# Side-chain replacements in a minibinder against a glutaredoxin domain

The target is a glutaredoxin domain-containing protein from the Bacteroidota/Chlorobiota group.

Target sequence: MEKASKNYVLLYKSNSGQGECSLQNILSAAKKFEKVNVLVADVSTVRDIHTHYNITSSPSLLIFEGERFINVVKGCNDPAYYISLFEESYFHPVFQKEETKQKRVTLYSTPSCSWCNVLKNHLKASNIRFTEVDVSQNQEAAEQMVRRSGQRGVPQTDIDGQIIVGFDKNKINSLLGIQ

Starting binder sequence: SPLTLSEIRKSFNGRQRIVEVNGRQYLLSKDKDGKIHLYPIRENENELAMIFSSEEEAEEFLKELQ

Predicted complex (target, then binder):
Amino acid sequence: MEKASKNYVLLYKSNSGQGECSLQNILSAAKKFEKVNVLVADVSTVRDIHTHYNITSSPSLLIFEGERFINVVKGCNDPAYYISLFEESYFHPVFQKEETKQKRVTLYSTPSCSWCNVLKNHLKASNIRFTEVDVSQNQEAAEQMVRRSGQRGVPQTDIDGQIIVGFDKNKINSLLGIQ
Amino acid sequence: SPLTLSEIRKSFNGRQRIVEVNGRQYLLSKDKDGKIHLYPIRENENELAMIFSSEEEAEEFLKELQ
């Protein structure tokens, strides 16, 4: 199995706190790996890279596999983040994305719905953030719910565009990764 | 697929029973796929079931309500 060549380009701005933070932390992490090279470009003197890749902020660490643009890591992160990124085979940009990338959850409910309350408590106990829509107070949302599911009752749960009718605990747990 | 309480009452399928926990009544119904639906018996017909994959799961939940 052939290893893909990884290339890193840091776009930073000299004399900026975040730029100097990222430069220091990235270079410190890169020293721990003999074969990691980070090309550094000061955006005040190198102007075509960030516009070519639609980069609107600095610092930004661009990641390439060969010549193919793969991803961008924005801002100054801890040295431990960059160490994980530079470790074998694959980057771990997901480390930050996992902390912020929960599926979108919308719960359609009414105040008098007992299973809605049980479901809310279940989601809260499982550390799932969700938006609650009281369909007794929002006729437009109620109509949208019925158009999507074919059902008037509650609870109904929208998980990243997939609507779950009733409190189907096993299905909700599976979709949300709840043990 | 989940059923409303009104739909279950109309269907009259013989696989329904009323259970009582702490003085509250619930309708326990088995659908054609073998899933177990648990409804609180109320005047509000817009409340959908809690759905379990097996009778064992439904019984475990009812035990926790006690």
């Amino acid at each position: 199995m052939e290893k893909a060549s990884k290339n890193y380009v840091l776009l930073y701005k000299s004399n900026s706190g975040q730029g100097e933070c990222s430069l220091q932390n990235i270079l410190s992490a890169a020293k721990k790996f003999e074969k990691v090279n980070v090309l550094v470009a000061d955006v005040s003197t190198v102007r075509d890279i960030h516009t070519h890749y639609n980069i609107t902020s600095s610092p930004s660490l661009l990641i390439f596999e060969g010549e193919r643009f793969i991803n961008v890591v924005k801002g100054c992160n801890d040295p431990a983040y960059y160490i994980s990124l530079f470790e074998e085979s694959y980057f771990h940009p997901v480390f930050q994305k996992e902390e912020t990338k929960q599926k979108r959850v919308t719960l359609y409910s009414t105040p008098s719905c007992s299973w809605c309350n049980v479901l809310k408590n279940h989601l809260k106990a499982s550390n799932i953030r969700f938006t609650e829509v009281d369909v007794s107070q929002n006729q437009e949302a109620a109509e949208q719910m019925v158009r999507r599911s074919g059902q008037r009752g509650v609870p109904q749960t929208d998980i990243d565009g997939q609507i779950i009718v009733g409190f189907d605990k096993n299905k909700i747990n599976s979709l949300l990764g709840i043990q | 697929s989940p059923l409303t309480l009104s739909e279950i009452r109309k269907s009259f399928n013989g696989r329904q029973r009323i259970v009582e926990v702490n003085g509250r009544q619930y309708l326990l119904s088995k659908d054609k796929d073998g899933k177990i639906h648990l409804y609180p018996i109320r005047e509000n017909e817009n409340e959908l079931a809690m759905i379990f994959s097996s009778e064992e799961e439904a019984e475990e939940f009812l035990k926790e309500l006690q």

All structures and binding changes described here are computational predictions, not experimental observations.

## 1. E43D+S53D

In the binder's loops, Glu43 has no steady target contact and Ser53 hydrogen-bonds to target Asn170. Would one expect E43D+S53D to bind less well than the starting design?

Prediction: No, better binding is expected, and this mutant becomes the incumbent, the best design so far. Asp53 keeps the hydrogen bond and also packs against Asn170, perhaps outweighing repulsion from nearby target Asp168. Asp43 makes no steady contact, though it may share the credit.

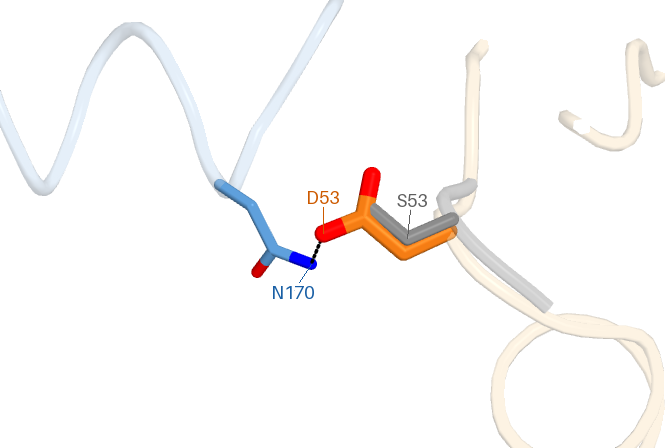
S53D beside target Asn170, with the old side chain gray, the new one orange and target residues blue. Throughout, dashed lines are the polar contacts of just the one model drawn; the description keeps to bonds found in a majority of the models.

## 2. D53L+L65M

Asp53 bonds to target Asn170, while Leu65, in the binder's second helix, grazes target Trp115. Would D53L+L65M be worth keeping?

Prediction: No, computed binding declines. Met65 packs against Trp115 and Leu53 against Asn170, but leucine's side chain cannot hydrogen-bond, a plausible cause of the loss.

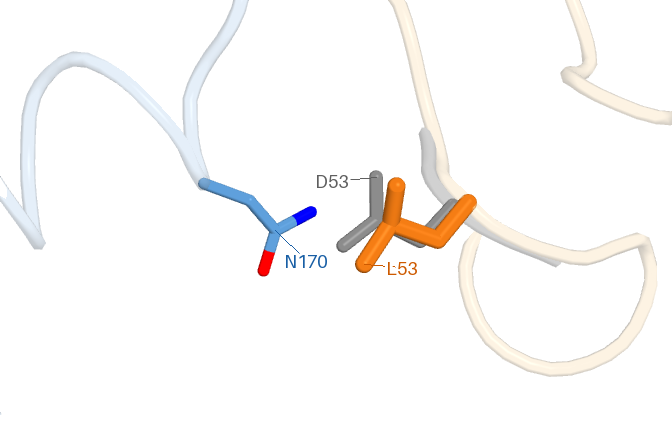
D53L beside target Asn170.

## 3. S1E+L65Y

The binder's terminal Ser1 has no steady partner, and Leu65 brushes target Trp115. Is a colleague justified in expecting S1E+L65Y to weaken binding?

Prediction: No, modelled binding is comparable, and the incumbent stays. Tyr65 lies against target Trp115 and Val118, and Glu1 grazes target Gln151. Binder Arg42 loses its hydrogen bond to the target's Ser112 backbone, possibly offsetting those gains.

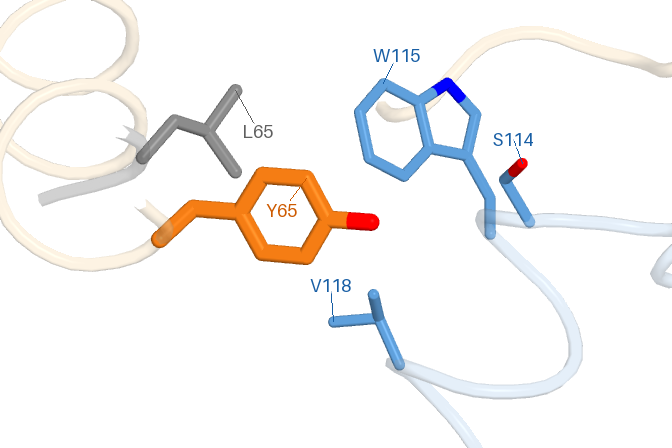
L65Y with target Ser114, Trp115 and Val118.

## 4. E47N+F61V

The binder's loop residue Glu47 rests on target Cys113, and Phe61, in its second helix, on target Trp115. Would one anticipate weaker binding from E47N+F61V?

Prediction: Yes, far weaker binding is anticipated. The mutant cannot be placed reliably on the target, so its contacts are unknown. Valine may be too short to replace the ring against Trp115, but Asn47 could also contribute.

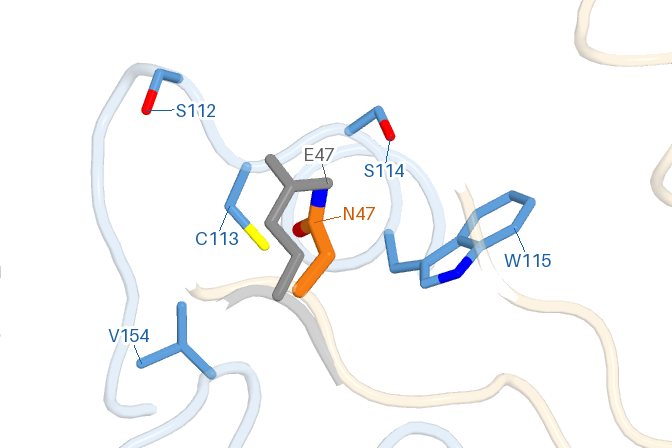
E47N with target Ser112, Cys113, Ser114, Trp115 and Val154.

## 5. P40F+F61I

Pro40, in the binder's third strand, joins Phe61 in touching target Trp115. If P40F+F61I were adopted, would binding benefit?

Prediction: No, predicted binding falls sharply, again without a trustworthy bound arrangement. Both mutants lacking an aromatic residue at 61 fare badly, suggesting the ring matters, although bulky Phe40 might also crowd the site.

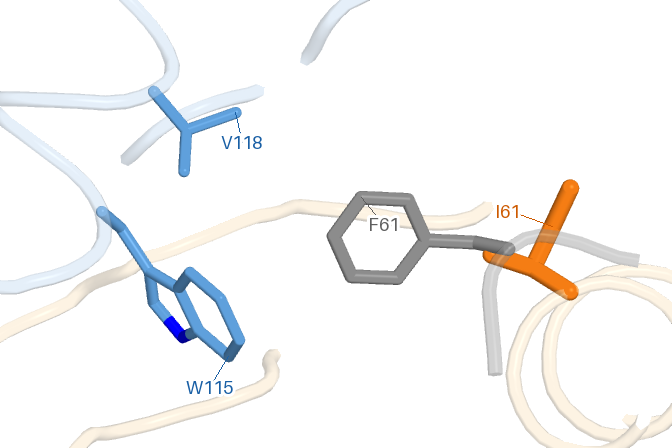
F61I overlaid on the earlier design's pose, with target Trp115 and Val118.

## 6. P2H+Y26S

Binder Pro2 has no steady contact, while Tyr26, in the second strand, packs against target Trp115. A colleague thinks P2H+Y26S will bind more poorly. Do the predictions agree?

Prediction: Yes, the computed loss is large. His2 finds no partner, and Ser26 scarcely reaches Trp115. Removing a broad ring from beside the tryptophan is the likelier cause.

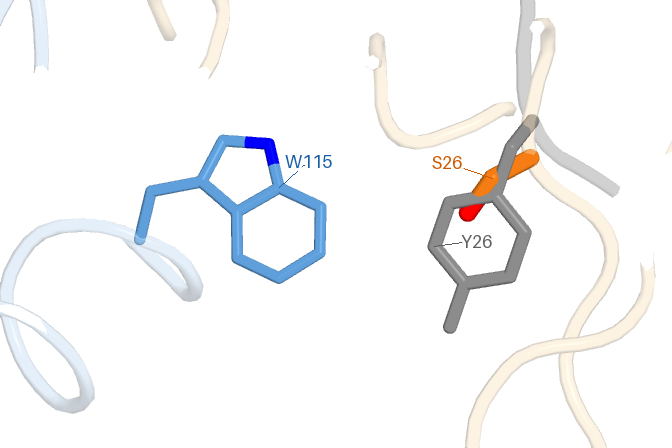
Y26S beside target Trp115.

## 7. H37Y+A49P

His37, in the binder's third strand, lacks a steady contact, and loop residue Ala49 shares a backbone hydrogen bond with target Phe167. Should H37Y+A49P bind less well than the incumbent?

Prediction: No, it is expected to bind better and becomes the incumbent. Pro49 retains the bond, Tyr37 has no steady contact, and binder Leu48 gains packing against target Gln151. Proline may stiffen the loop in a suitable shape, though neither replacement is tested alone.

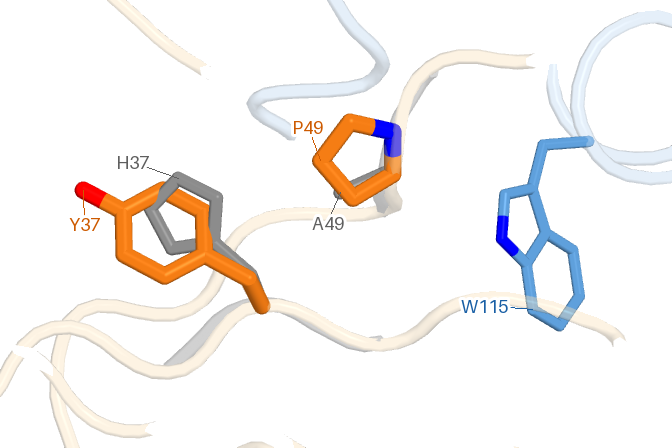
H37Y+A49P with target Trp115.

## 8. L38R+I51G

In the third strand, binder Leu38 packs against target Trp115 and hydrogen-bonds to it through its own backbone. In the fourth, Ile51 pairs backbones with target Phe167 and touches both it and Asp168. Would L38R+I51G be worth adopting?

Prediction: No, modelled binding drops steeply, and no dependable complex emerges. Arginine brings charge to a nonpolar contact, while glycine removes packing and may loosen the strand. Either could be responsible.

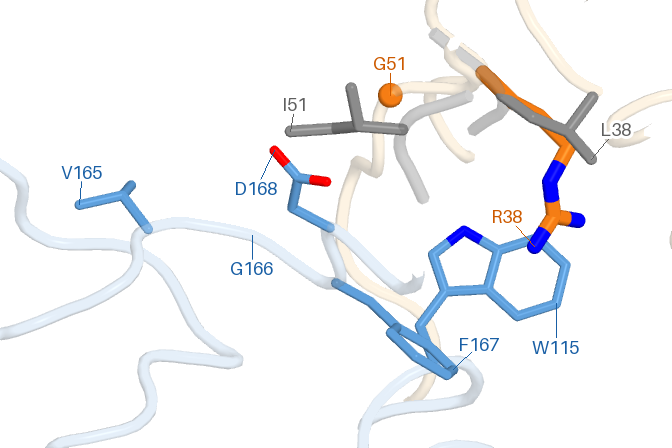
L38R+I51G overlaid on the earlier design's pose, with target Trp115 and Val165 through Asp168.

## 9. K35L+L38M

Along the binder's third strand, Lys35 now only brushes target Asp168, and Leu38 meets target Trp115. Is K35L+L38M likely to weaken binding, as a colleague suspects?

Prediction: No, computed binding is similar, and the incumbent remains. Leu35 has no steady contact, while Met38 preserves both packing and the backbone bond, so another flexible nonpolar side chain apparently serves.

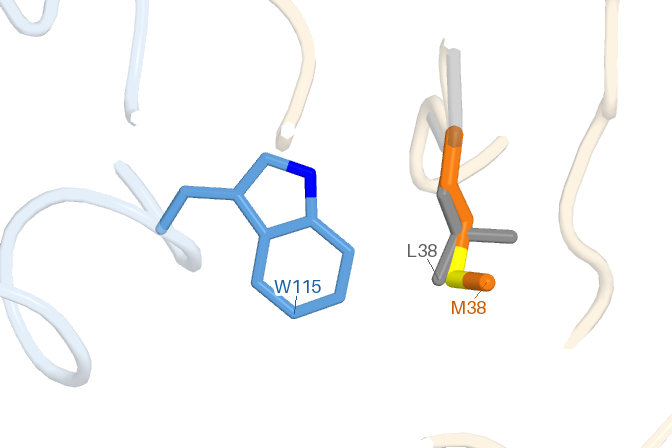
L38M beside target Trp115.

## 10. L48Q+M50W

The binder's loop residue Leu48 nestles among target Gln151, Gly153 through Gln156, Val165 and Gly166, pairing backbones with Val154. Met50, in the fourth strand, touches target Trp115, Phe167 and Lys169. Would one anticipate poorer binding from L48Q+M50W?

Prediction: Yes, much poorer binding is anticipated. Gln48 keeps the backbone pairing and bonds to the target's Arg152 backbone, but packs less widely. Trp50 trades Lys169 for target Val118, the binder shifts, and its Pro2 loses contacts that the incumbent makes with Gln151 and Val165. Polarity at 48, bulk at 50 or both may spoil the fit.

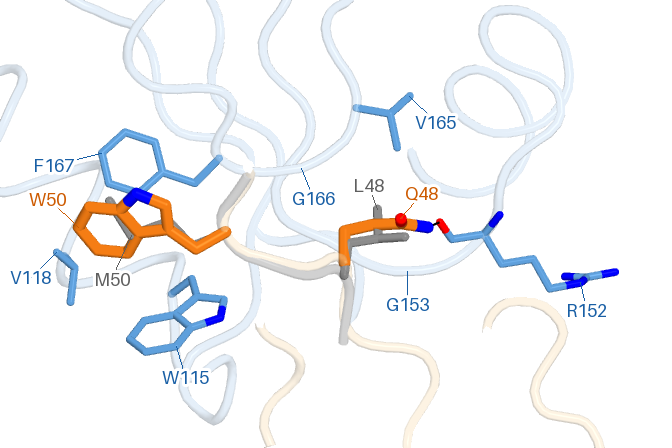
L48Q+M50W with target residues including Trp115, Val118, Arg152 and Phe167.

## 11. T4S+L48F

Near the binder's N terminus, Thr4 grazes target Gln151 and Gly153, which also line Leu48's pocket. Would T4S+L48F be worth keeping?

Prediction: No, predicted binding is far weaker. Ser4 loses touch, and binder Pro2 loses its bond to Gln151. Phe48 keeps its backbone bond but no longer packs against target Pro155, Gln156 or Gly166, suggesting that shape matters here as well as hydrophobicity.

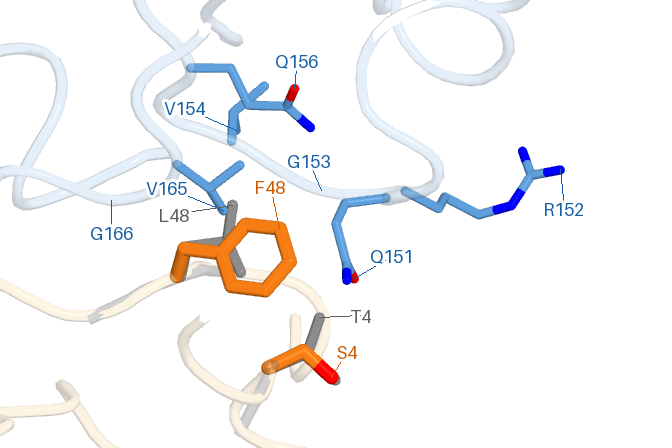
T4S+L48F with target residues including Gln151, Gly153, Val154 and Val165.

## 12. N44P+L48G

Binder Asn44 lightly touches target Thr110 and Ser112, and Leu48, in the same loop, fills the pocket around target Val154. A colleague expects N44P+L48G to bind more poorly. Is that likely?

Prediction: Yes, a large decline is computed. Pro44 has no steady contact, and Gly48 keeps only the backbone bond. Binder Met50 and Ile51 lose some packing, though Glu47 gains a hydrogen bond to target Ser114. The emptied pocket is the probable main cost.

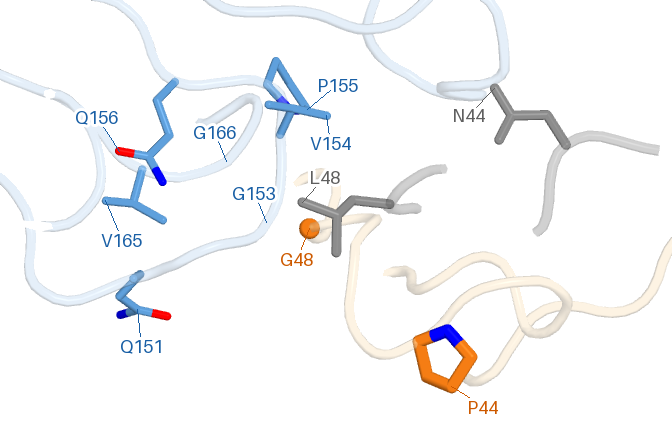
N44P+L48G with target Gln151, Gly153 through Gln156, Val165 and Gly166.

## 13. P40T+F61Y

Binder Pro40 lies against target Ser114 and Trp115, and Phe61 against Trp115. Would one expect P40T+F61Y to bind less well?

Prediction: No, comparable binding is expected, so the incumbent stands. Both new residues preserve the packing, and binder Glu47 gains contacts with Ser114 and Trp115. Threonine is compact and tyrosine aromatic, which may explain the contrast with P40F+F61I.

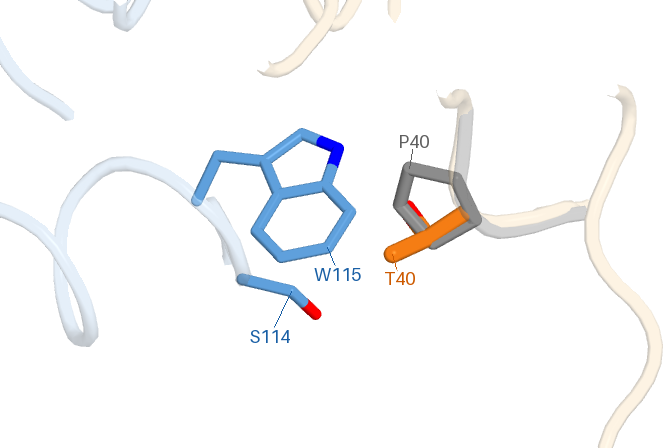
P40T with target Ser114 and Trp115.

## 14. Y39F+D43E

Tyr39, in the binder's third strand, skims target Trp115, and Asp43 has no steady partner. Would adopting Y39F+D43E help?

Prediction: No, modelled binding declines. Contacts at both positions are unchanged and do not explain this. Binder Pro2 and Leu48 lose contacts with target Gln151, hinting at an indirect effect.

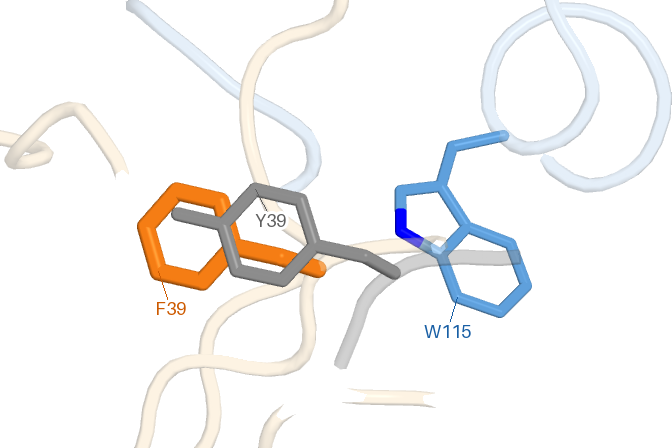
Y39F beside target Trp115.

## 15. E47L+D53S

Binder Glu47 touches target Cys113, while Asp53 bonds to and packs against target Asn170. Is a colleague's forecast of weaker binding for E47L+D53S supported?

Prediction: Yes, computed binding is much weaker. Leu47 still meets Cys113, and Ser53 keeps the hydrogen bond but not the packing. Binder Pro2 and Leu48 again lose contacts. The result fits a preference for aspartate at 53, though leucine may also suit the loop poorly.

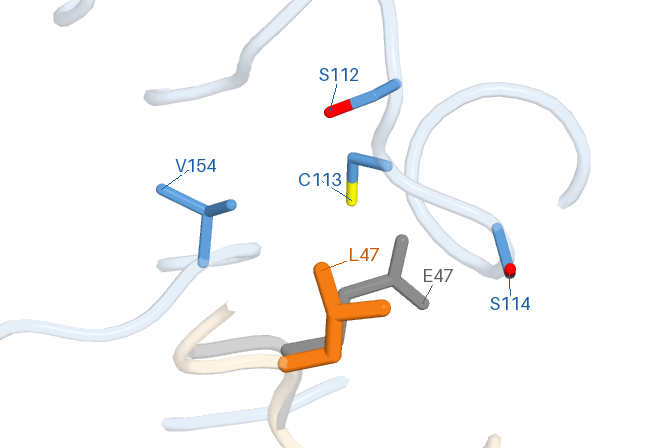
E47L with target Ser112, Cys113, Ser114 and Val154.

## 16. Y26F+L38A

The binder's strand residues Tyr26 and Leu38 both press against target Trp115. Would one anticipate weaker binding from Y26F+L38A?

Prediction: No, little change is anticipated, and the incumbent is retained. Phe26 keeps the packing, suggesting the hydroxyl is dispensable. Ala38 keeps only its backbone bond, and Asp53 loses packing against target Asn170, but binder Leu62 and Leu65 close in on Trp115, perhaps compensating.

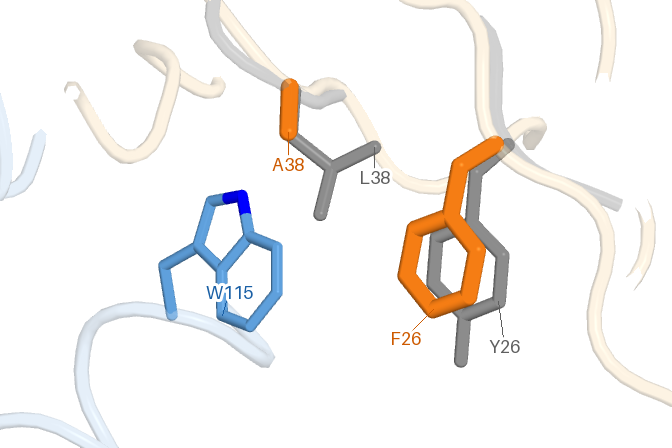
Y26F+L38A around target Trp115.

## 17. N46Y+E47S

The binder's loop residue Asn46 pairs backbones with target Val154, and Glu47 rests on target Cys113. Would N46Y+E47S be worth keeping?

Prediction: Yes, predicted binding improves, making this mutant the incumbent. Tyr46 keeps the backbone bond and packs against target Arg152, whose flat, charged end suits an aromatic partner. Ser47 only grazes Val154, while binder Asp43 now hydrogen-bonds to the side chain and backbone of target Ser114. The ring, the rearranged loop or both may be responsible.

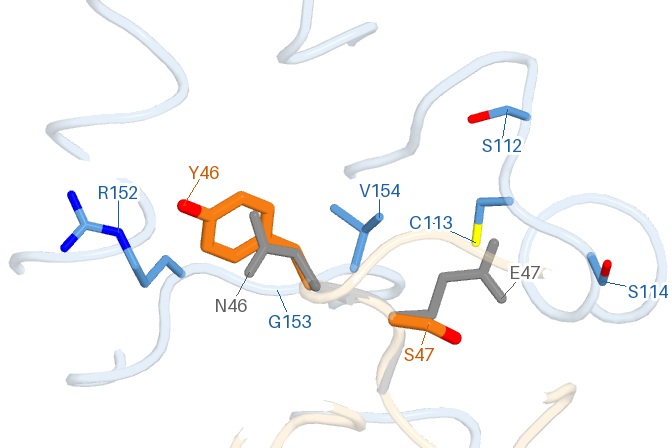
N46Y+E47S with target Ser112 through Ser114 and Arg152 through Val154.

## 18. Q25E+N44S

Gln25, in the binder's second strand, has no steady contact, and Asn44 brushes target Ser112. Will Q25E+N44S bind more poorly, as a colleague supposes?

Prediction: No, modelled binding is about the same, and the incumbent stays. Neither new residue holds a contact, consistent with peripheral positions, although binder Asp53 loses packing against target Asn170.

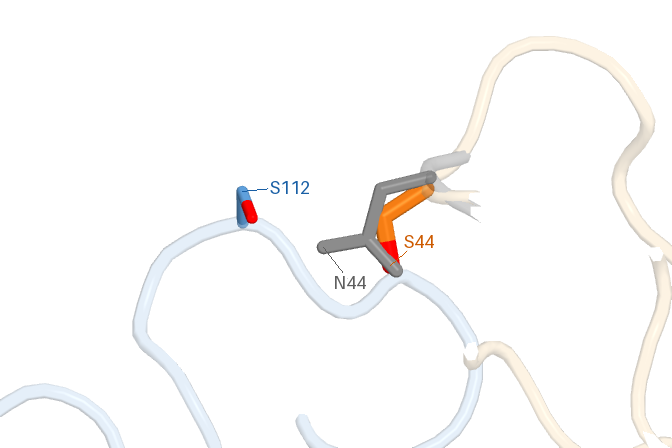
N44S beside target Ser112.

## What the predictions favor

The best design carries H37Y+E43D+N46Y+E47S+A49P+S53D. It is predicted to bind far better than the starting design, with a confidently modelled interface.

Final binder sequence: SPLTLSEIRKSFNGRQRIVEVNGRQYLLSKDKDGKIYLYPIRDNEYSLPMIFDSEEEAEEFLKELQ

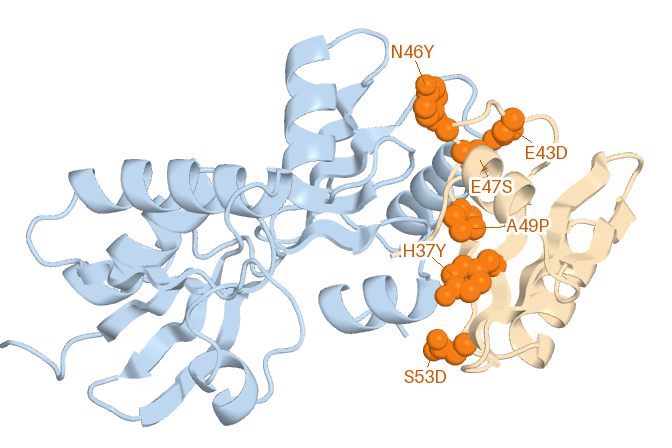
The final complex, with the target pale blue, the binder pale orange and side chains that differ from the start as orange spheres.

Because replacements come in pairs, single-position preferences are inferences. The predictions favor backbone hydrogen bonds from binder positions 46 and 48 to target Val154, and from 49 and 51 to target Phe167. Along this stretch, they favor tyrosine at 46 against target Arg152, leucine filling the pocket at 48, proline at 49, and the existing nonpolar Met50 and Ile51.

Around target Trp115, they favor aromatic rings at binder positions 26 and 61, a nonpolar residue at 38 and a compact one at 40. At the polar edges, they favor binder Asp43 facing target Ser114, alongside a small serine at 47, and Asp53 facing target Asn170.

The changes to avoid are those accompanying large predicted losses, chiefly replacing Leu48 with a polar residue, an aromatic one or glycine, removing the ring at 26 or 61, and combining charge at 38 with glycine at 51.